# Substitutions in a nanobody against a Micrococcaceae DUF3168 domain-containing protein

Target, a DUF3168 domain-containing protein from Micrococcaceae: MDADLELFLTGFIRSELALIGTPVTQGVFVSNAFPADARPKLVVVMDNGGPSTSIITSQPSVGITVMAGDDPSQGAEAKELARLVKMIVKDSARADPGNPVAAVLNSSGPFRITEEGGQPSYYLTFELAVVGQPFE

Starting nanobody (both chains are numbered sequentially): QVQLQESGGGLVQAGGSLRLSCAASGSNGPVFKDGWYRQAPGKEREQVAGITSKGWTSYADSVKGRFTISRDNDTVYLQMNSLKPEDTAVYYCAALYFNPEYPDELDLYWGQGTQVTVSS

This is the structural model for those sequences.
């Protein structure tokens, strides 16, 4: 269930960024885990948990870290990428086969993450309504 | 400013238990999210558990059912049961706080790390 949500969102974000096709969206690594090697642009999606509302529905919180650039004093590219990712995820509730997202209930950010020596990064959070598959 | 200090690591036989603690000191805005991460040599750093400001928890698949994250005021815990040799790593606590001066910023802090070694 939770792995399906991260799989859906990473795939959705990756394909929507490709469709936008601007310099800021080029070369973005989208994953549900931080890679061991440095990447110029990175979007990491994590399910932060949340309440189940029925056997097949839940309201998880999803956190997304967006990183770009190599100079901590230069955050404009990471902020623009984060704004695009926010827009993409806010539009993710579509009537497509296999889409677990029924609605985007809330979104916050982009919050600038301050870490000494770190790549410029921003954090987004979303509260989603999700429909899962029943067990058989 | 916040300082995070881990404790509770050590050497344990497979099947055993450890409880890690992460004590926060100093001041910042309210906590946004806490987490435990681990890194074995030559491997990527992975989140093993997280807890939101509302108390919702999440776990890596490799530790679900064995590890439990909790928070009591300024201390975050990781209870690790049924430990396996593949759980051997340096464990780090991390915390995101709202910046007290800039409401659209989060401050990320890391602990120094504590070694957990699980022998077979």
């Amino acid at each position: 269930m939770d792995a399906d949500l991260e799989l859906f969102l990473t795939g959705f974000i990756r394909s929507e960024l490709a469709l936008i096709g601007t310099p800021v969206t080029q070369g973005v690594f989208v994953s549900n885990a931080f890679p061991a090697d440095a990447r110029p642009k990175l979007v990491v999606v994590m399910d932060n948990g949340g309440p189940s509302t029925s056997i097949i529905t839940s309201q998880p919180s999803v956190g997304i870290t967006v990183m770009a650039g190599d100079d901590p004093s230069q955050g404009a590219e990471a902020k623009e990428l984060a704004r695009l990712v926010k827009m993409i995820v806010k539009d993710s509730a579509r009537a497509d086969p296999g889409n677990p997202v029924a609605a985007v209930l809330n979104s916050s950010g982009p919050f600038r993450i301050t870490e000494e020596g770190g790549q410029p990064s921003y954090y987004l959070t979303f509260e989603l309504a999700v429909v899962g598959q029943p067990f058989e | 400013q916040v300082q995070l200090q881990e404790s509770g690591g050590g050497l344990v036989q497979a099947g055993g238990s450890l409880r890690l603690s992460c004590a926060a000191s100093g001041s910042n805005g309210p906590v946004f999210k806490d987490g435990w991460y681990r890194q074995a040599p030559g491997k990527e750093r992975e989140q093993v558990a997280g807890i939101t400001s509302k108390g919702w928890t999440s776990y890596a698949d490799s530790v679900k059912g064995r590890f439990t994250i909790s928070r009591d005021n300024d201390t975050v815990y990781l209870q690790m049961n049924s430990l396996k040799p593949e759980d051997t790593a340096v464990y780090y606590c991390a915390a995101l706080y709202f910046n007290p001066e800039y409401p659209d910023e989060l401050d990320l802090y890391w602990g120094q790390g504590t070694q957990v070694t699980v022998s077979s």

All structures and effects on binding are computed predictions, with no experimental measurement.

## Design 1: D34S and E105Y

With D34S in CDR1 and E105Y in CDR3 of the nanobody, predicted affinity increases. E105 only grazes target R112 and T114, whereas the tyrosine lies against both, and binder L106 and D107 gain hydrogen bonds to target T114. Position 34 makes no lasting contact in either form. The broad aromatic ring may help seat CDR3 along this target strand, although neither substitution is tested alone. Both enter the parent sequence, the best design so far, on which the next is built.

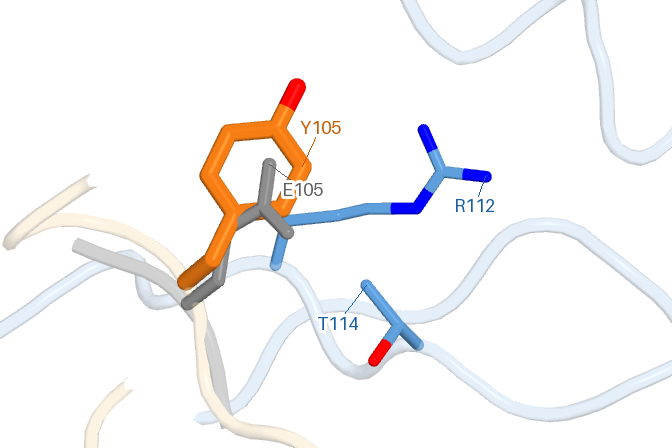
Binder E105Y beside target R112 and T114, with the old side chain gray, the new one orange and target residues blue. The close-ups each come from a single predicted structure, whose polar contacts are dashed; the discussion ignores those that don't recur across predictions.

## Design 2: S58T

S58T in CDR2 leaves predicted affinity essentially unchanged. Threonine keeps the serine's contact with target N48 and adds packing and a hydrogen bond with target D47. The extra methyl group appears to fit, but the new contacts bring no clear benefit, and the parent sequence keeps serine.

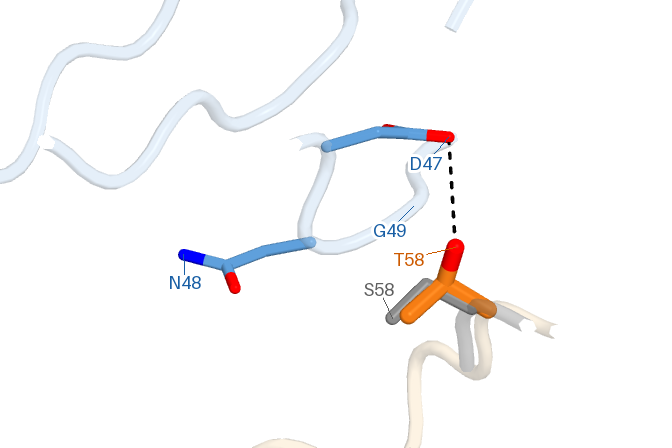
Binder S58T with target D47, N48 and G49.

## Design 3: F32W and L106S

A design combining F32W in CDR1 with L106S in CDR3 is predicted to bind much more weakly. In the parent sequence, both residues rest on target F111 and Y123, and the L106 backbone pairs with target R112 and T114. The variant cannot be placed reliably. Serine may leave the aromatic patch uncovered, or tryptophan may crowd it. Neither is retained.

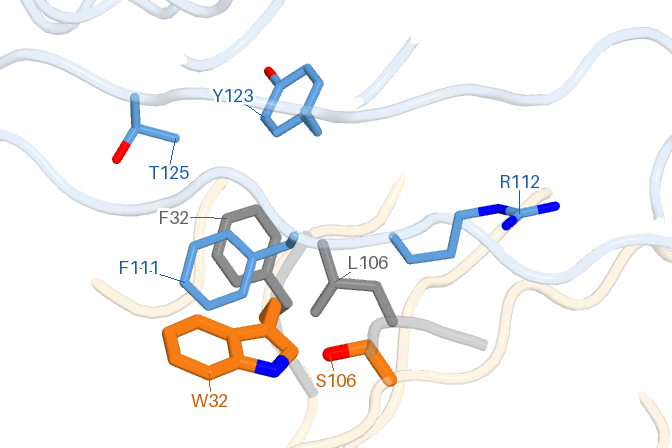
Binder L106S and F32W, superimposed on the parent pose, with target F111, R112, Y123 and T125.

## Design 4: S58K

Predicted affinity decreases sharply with S58K in CDR2, which is discarded. Serine sits against target N48, but with lysine no dependable binding geometry emerges. Since threonine is tolerated, the long, charged side chain probably fits poorly against this strand, even with the acidic target D47 nearby.

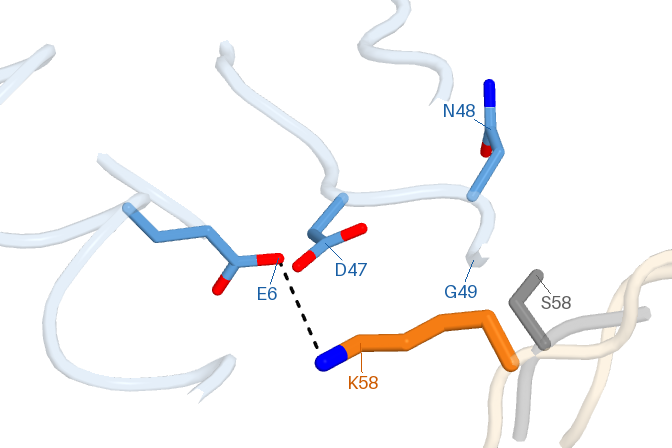
Binder S58K with target E6, D47, N48 and G49.

## Design 5: T52I and L108F

The modelled interface deteriorates severely when T52I in CDR2 accompanies L108F in CDR3. Binder T52 originally contacts target N48, while L108 lies against target I113 and E115 and pairs with the T114 backbone. The variant's placement is too uncertain to assign contacts. Losing a hydroxyl near the polar asparagine or adding a rigid ring beside the strand could each be responsible. The parent sequence stands.

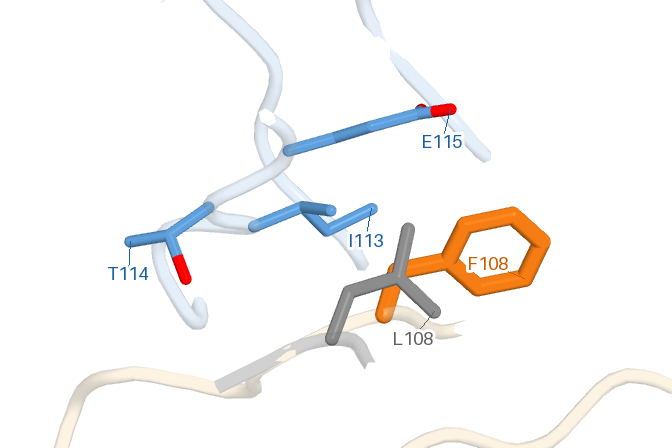
Binder L108F with target I113, T114 and E115.

## Design 6: L96S and D104G

Together, the CDR3 substitutions L96S and D104G cause a large decrease in predicted affinity and are dropped. In the parent sequence, L96 covers target I113 and D104 forms a main-chain hydrogen bond with target R112. No credible complex is obtained for the variant. Serine offers less hydrophobic surface and glycine may loosen the loop, but their effects cannot be separated.

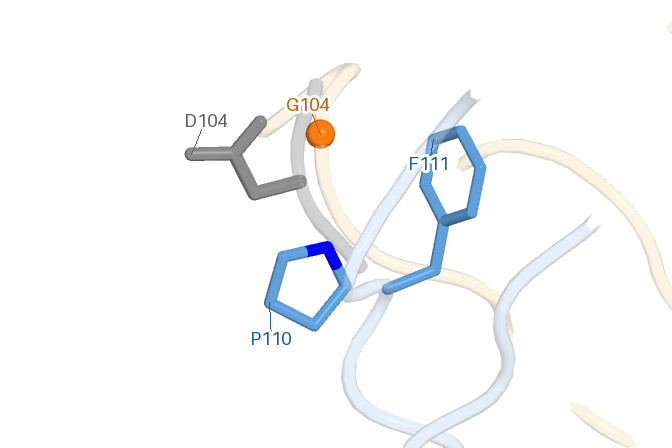
Binder D104G, overlaid on the parent pose, with target P110 and F111.

## Design 7: D104P and L108M

With D104P and L108M in CDR3, the nanobody is predicted to bind far more weakly. The original residues pair with the target backbone, D104 at R112 and L108 at T114, whereas the variant has no well-defined bound position. Proline lacks an amide hydrogen and restricts the backbone, which could disturb this pairing, and flexible methionine may fit less snugly than leucine. Neither is carried forward.

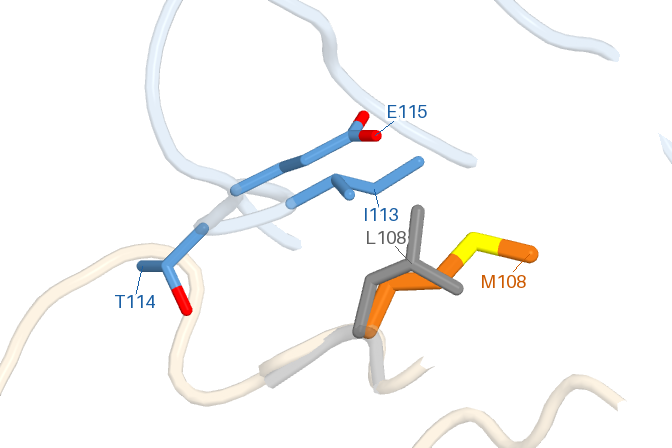
Binder L108M, placed on the parent pose, with target I113, T114 and E115.

## Design 8: F32L

The modelled interface improves with F32L alone in CDR1. Phenylalanine contacts target F111, Y123 and T125, and leucine retains only Y123. Elsewhere, binder L96 now reaches target Y123, while binder T52 loses its packing against target N48. A smaller hydrophobic residue may let its neighbours settle better around the aromatic patch, despite making fewer contacts itself. F32L joins D34S and E105Y in the parent sequence.

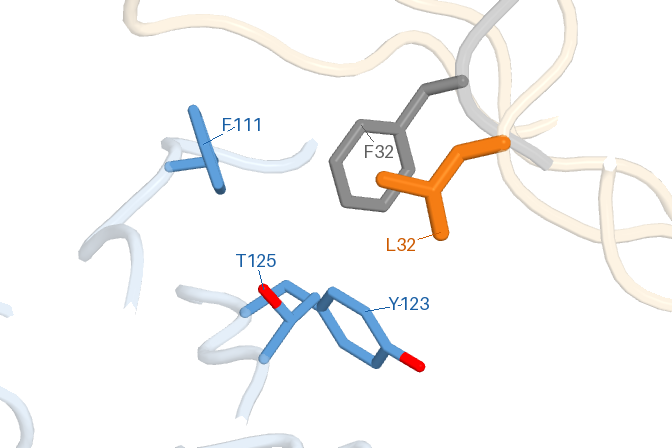
Binder F32L with target F111, Y123 and T125.

## Design 9: D104S and L108Y

Introducing D104S and L108Y into CDR3 greatly decreases predicted affinity, so both are set aside. The backbone hydrogen bonds to target R112 and T114 persist, and tyrosine contacts target I113 and E115 as leucine does. Binder T52 even regains its packing against target N48. The contacts do not explain the loss.

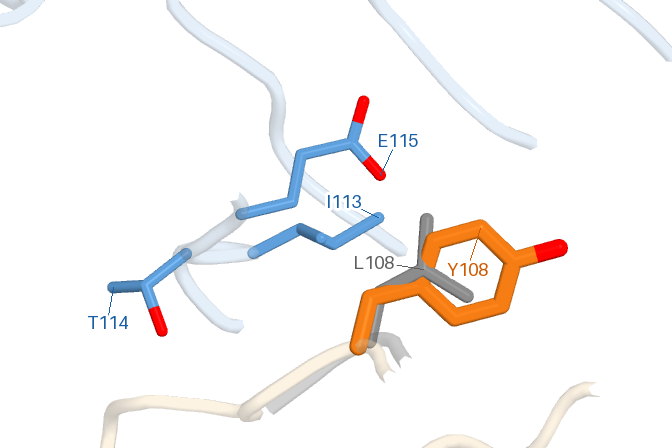
Binder L108Y with target I113, T114 and E115.

## Design 10: K33H and T52N

The design carrying K33H in CDR1 and T52N in CDR2 is predicted to bind more weakly and is not adopted. Histidine preserves the lysine's hydrogen bond and packing with target N48, while position 52 exchanges a marginal contact with target N48 for one with target S61. These small shifts offer no clear cause, although the charge or reach of lysine may matter.

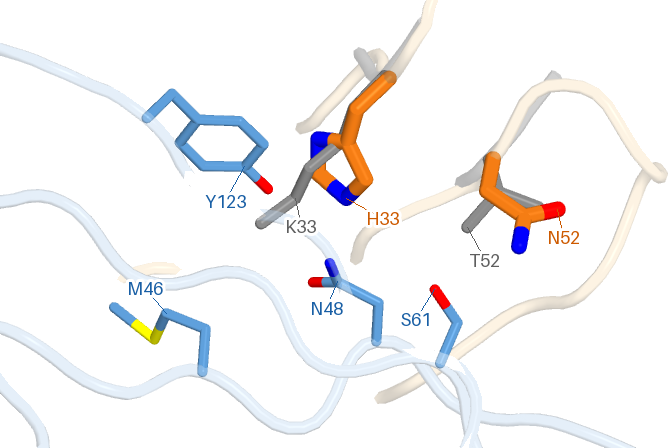
Binder K33H and T52N with target M46, N48, S61 and Y123.

## Design 11: W56Q and S58L

W56Q and S58L, both in CDR2, decrease predicted affinity substantially. Tryptophan lies across target G49, G50 and P51, whereas glutamine only skims that region. L58 maintains contact with target N48 and binder T52 regains it, but packing is lost between binder K33 and target N48 and between binder L96 and target Y123. Glycines expose backbone that suits a flat ring, so removing the indole is a plausible cause, though S58L may contribute. The parent sequence is unchanged.

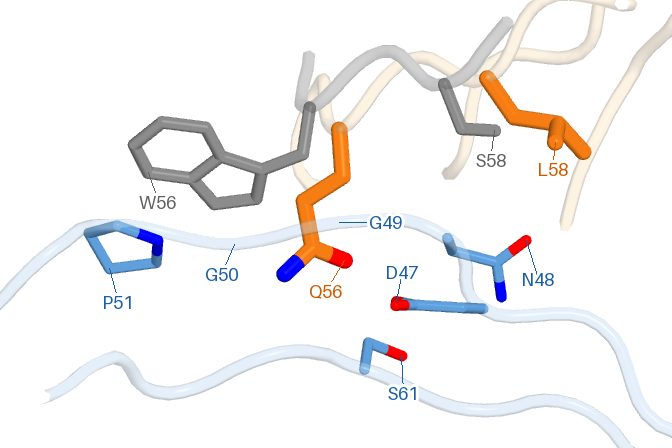
Binder W56Q and S58L with target D47, N48, G49, G50, P51 and S61.

## Design 12: F98W and L108Y

When CDR3 carries F98W and L108Y, the modelled interface deteriorates markedly. Tryptophan keeps the phenylalanine's contact with target F111. Y108 still meets target E115 but loses the leucine's packing on I113 and backbone bond to T114, and binder L96 also loses its hold on target I113. The larger rings may together shift CDR3 along the target surface. Neither is kept.

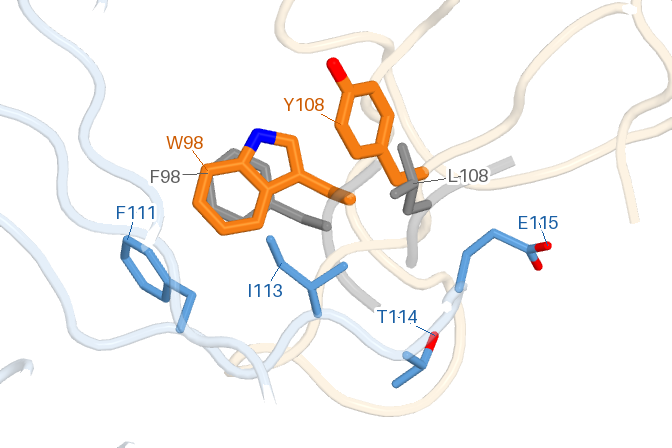
Binder L108Y and F98W with target F111, I113, T114 and E115.

## Design 13: T52Q and T57H

Much weaker binding is predicted for the CDR2 pair T52Q and T57H, which is not taken forward. T52 only brushes target N48, whereas the longer glutamine hydrogen-bonds to target S61. Position 57 remains at the fringe of target N48 and G49. Binder Q47 gains contact with target M46, and binder S58 bonds to the backbone of target D47. These added contacts leave the decrease unexplained.

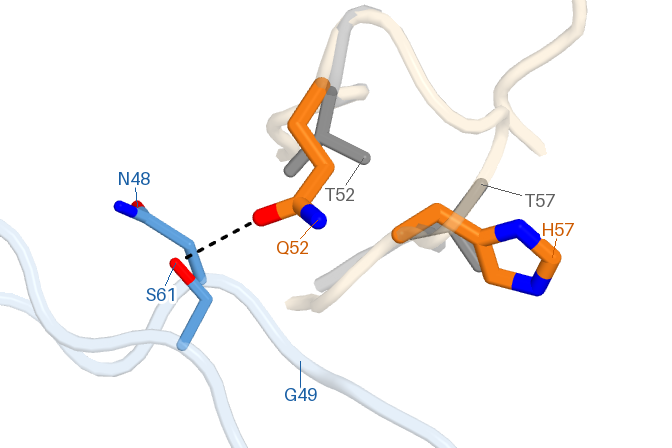
Binder T52Q and T57H with target N48, G49 and S61.

## Design 14: K33N

On its own, K33N in CDR1 produces a large decrease in predicted affinity. Lysine both lies against target N48 and hydrogen-bonds to it. Asparagine bonds to target Y123 instead, and binder Q47 gains contact with target M46. The shorter, neutral side chain apparently cannot replace lysine at target N48, and the new contacts do not compensate. The parent sequence keeps K33.

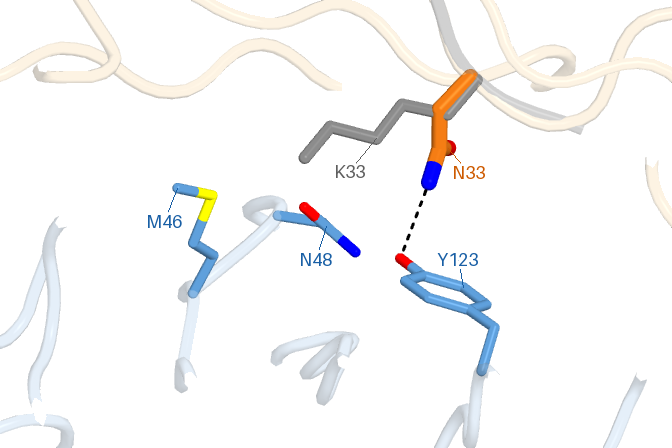
Binder K33N with target M46, N48 and Y123.

## Design 15: W56L and D107V

Predicted affinity decreases steeply with W56L in CDR2 and D107V in CDR3, and both are discarded. Leucine contacts target N48, G49 and G50 but misses P51, which tryptophan reaches. The valine side chain cannot form the aspartate's hydrogen bond to target T114. Binder K33 loses packing on target N48 as binder T52 gains it, and binder L106 picks up target I113. Loss of the indole, the polar bond or both may outweigh these gains.

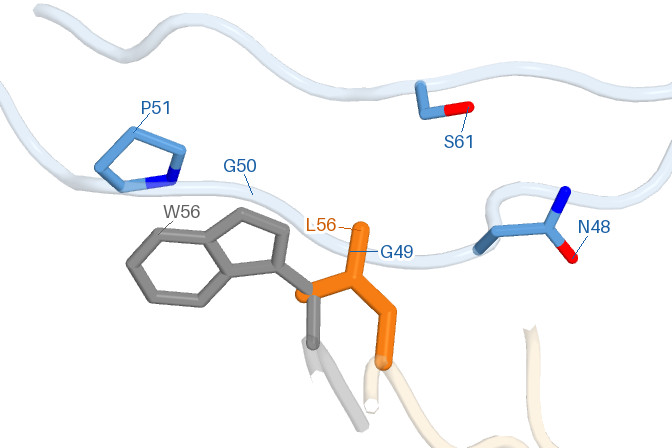
Binder W56L with target N48, G49, G50, P51 and S61.

## Design 16: P103V and L106I

With P103V and L106I in CDR3, the modelled interface deteriorates. Position 103 stays in glancing contact with target F111. Isoleucine keeps the leucine's contacts and adds target I113, which binder L96 loses. Altered branching may redistribute the hydrophobic packing, or removing proline may relax the loop. The parent sequence is retained.

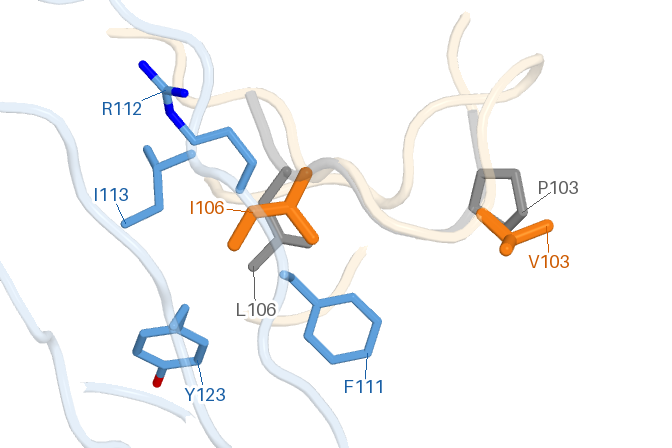
Binder L106I and P103V with target F111, R112, I113 and Y123.

## The design with F32L, D34S and E105Y

Design 8 is the best overall. It is predicted to bind much more tightly than the starting nanobody, with moderate confidence in the modelled interface.

Its sequence is: QVQLQESGGGLVQAGGSLRLSCAASGSNGPVLKSGWYRQAPGKEREQVAGITSKGWTSYADSVKGRFTISRDNDTVYLQMNSLKPEDTAVYYCAALYFNPEYPDYLDLYWGQGTQVTVSS

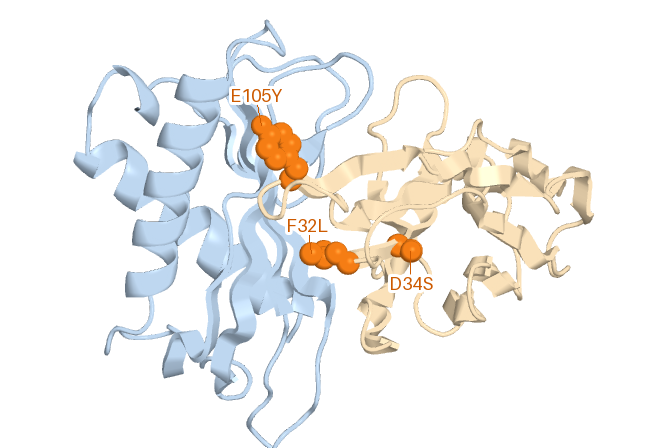
The whole final complex, with the target pale blue, the binder pale orange and the side chains changed by F32L, D34S and E105Y as orange spheres.

The predictions favor a CDR3 whose backbone, at D104, L106 and L108, pairs with the target strand at R112 and T114. Binder L32, L96, F98, L106 and L108 supply hydrophobic cover for target F111, I113 and Y123, with leucine preferred to phenylalanine at position 32. An aromatic residue at binder position 105, tested only as tyrosine together with D34S, lies over the same strand, and polar D107 bonds to target T114.

On the neighbouring surface, the predictions favor a long lysine at binder position 33 and a small serine or threonine at 58 against target N48, with a broad tryptophan at 56 over target G49 to P51. Binder K54 and K64 form salt bridges with target E127 and D2, respectively, but their contribution is untested.

The clearest substitutions to avoid are S58K and K33N, each of which sharply lowers predicted affinity alone. Every design altering binder position 52, 56, 104, 106 or 108 is also predicted to bind more weakly, although each carries a second substitution. Added contacts alone are a poor guide here: the predictions favor preserving the strand pairing and the leucine-rich packing beside it.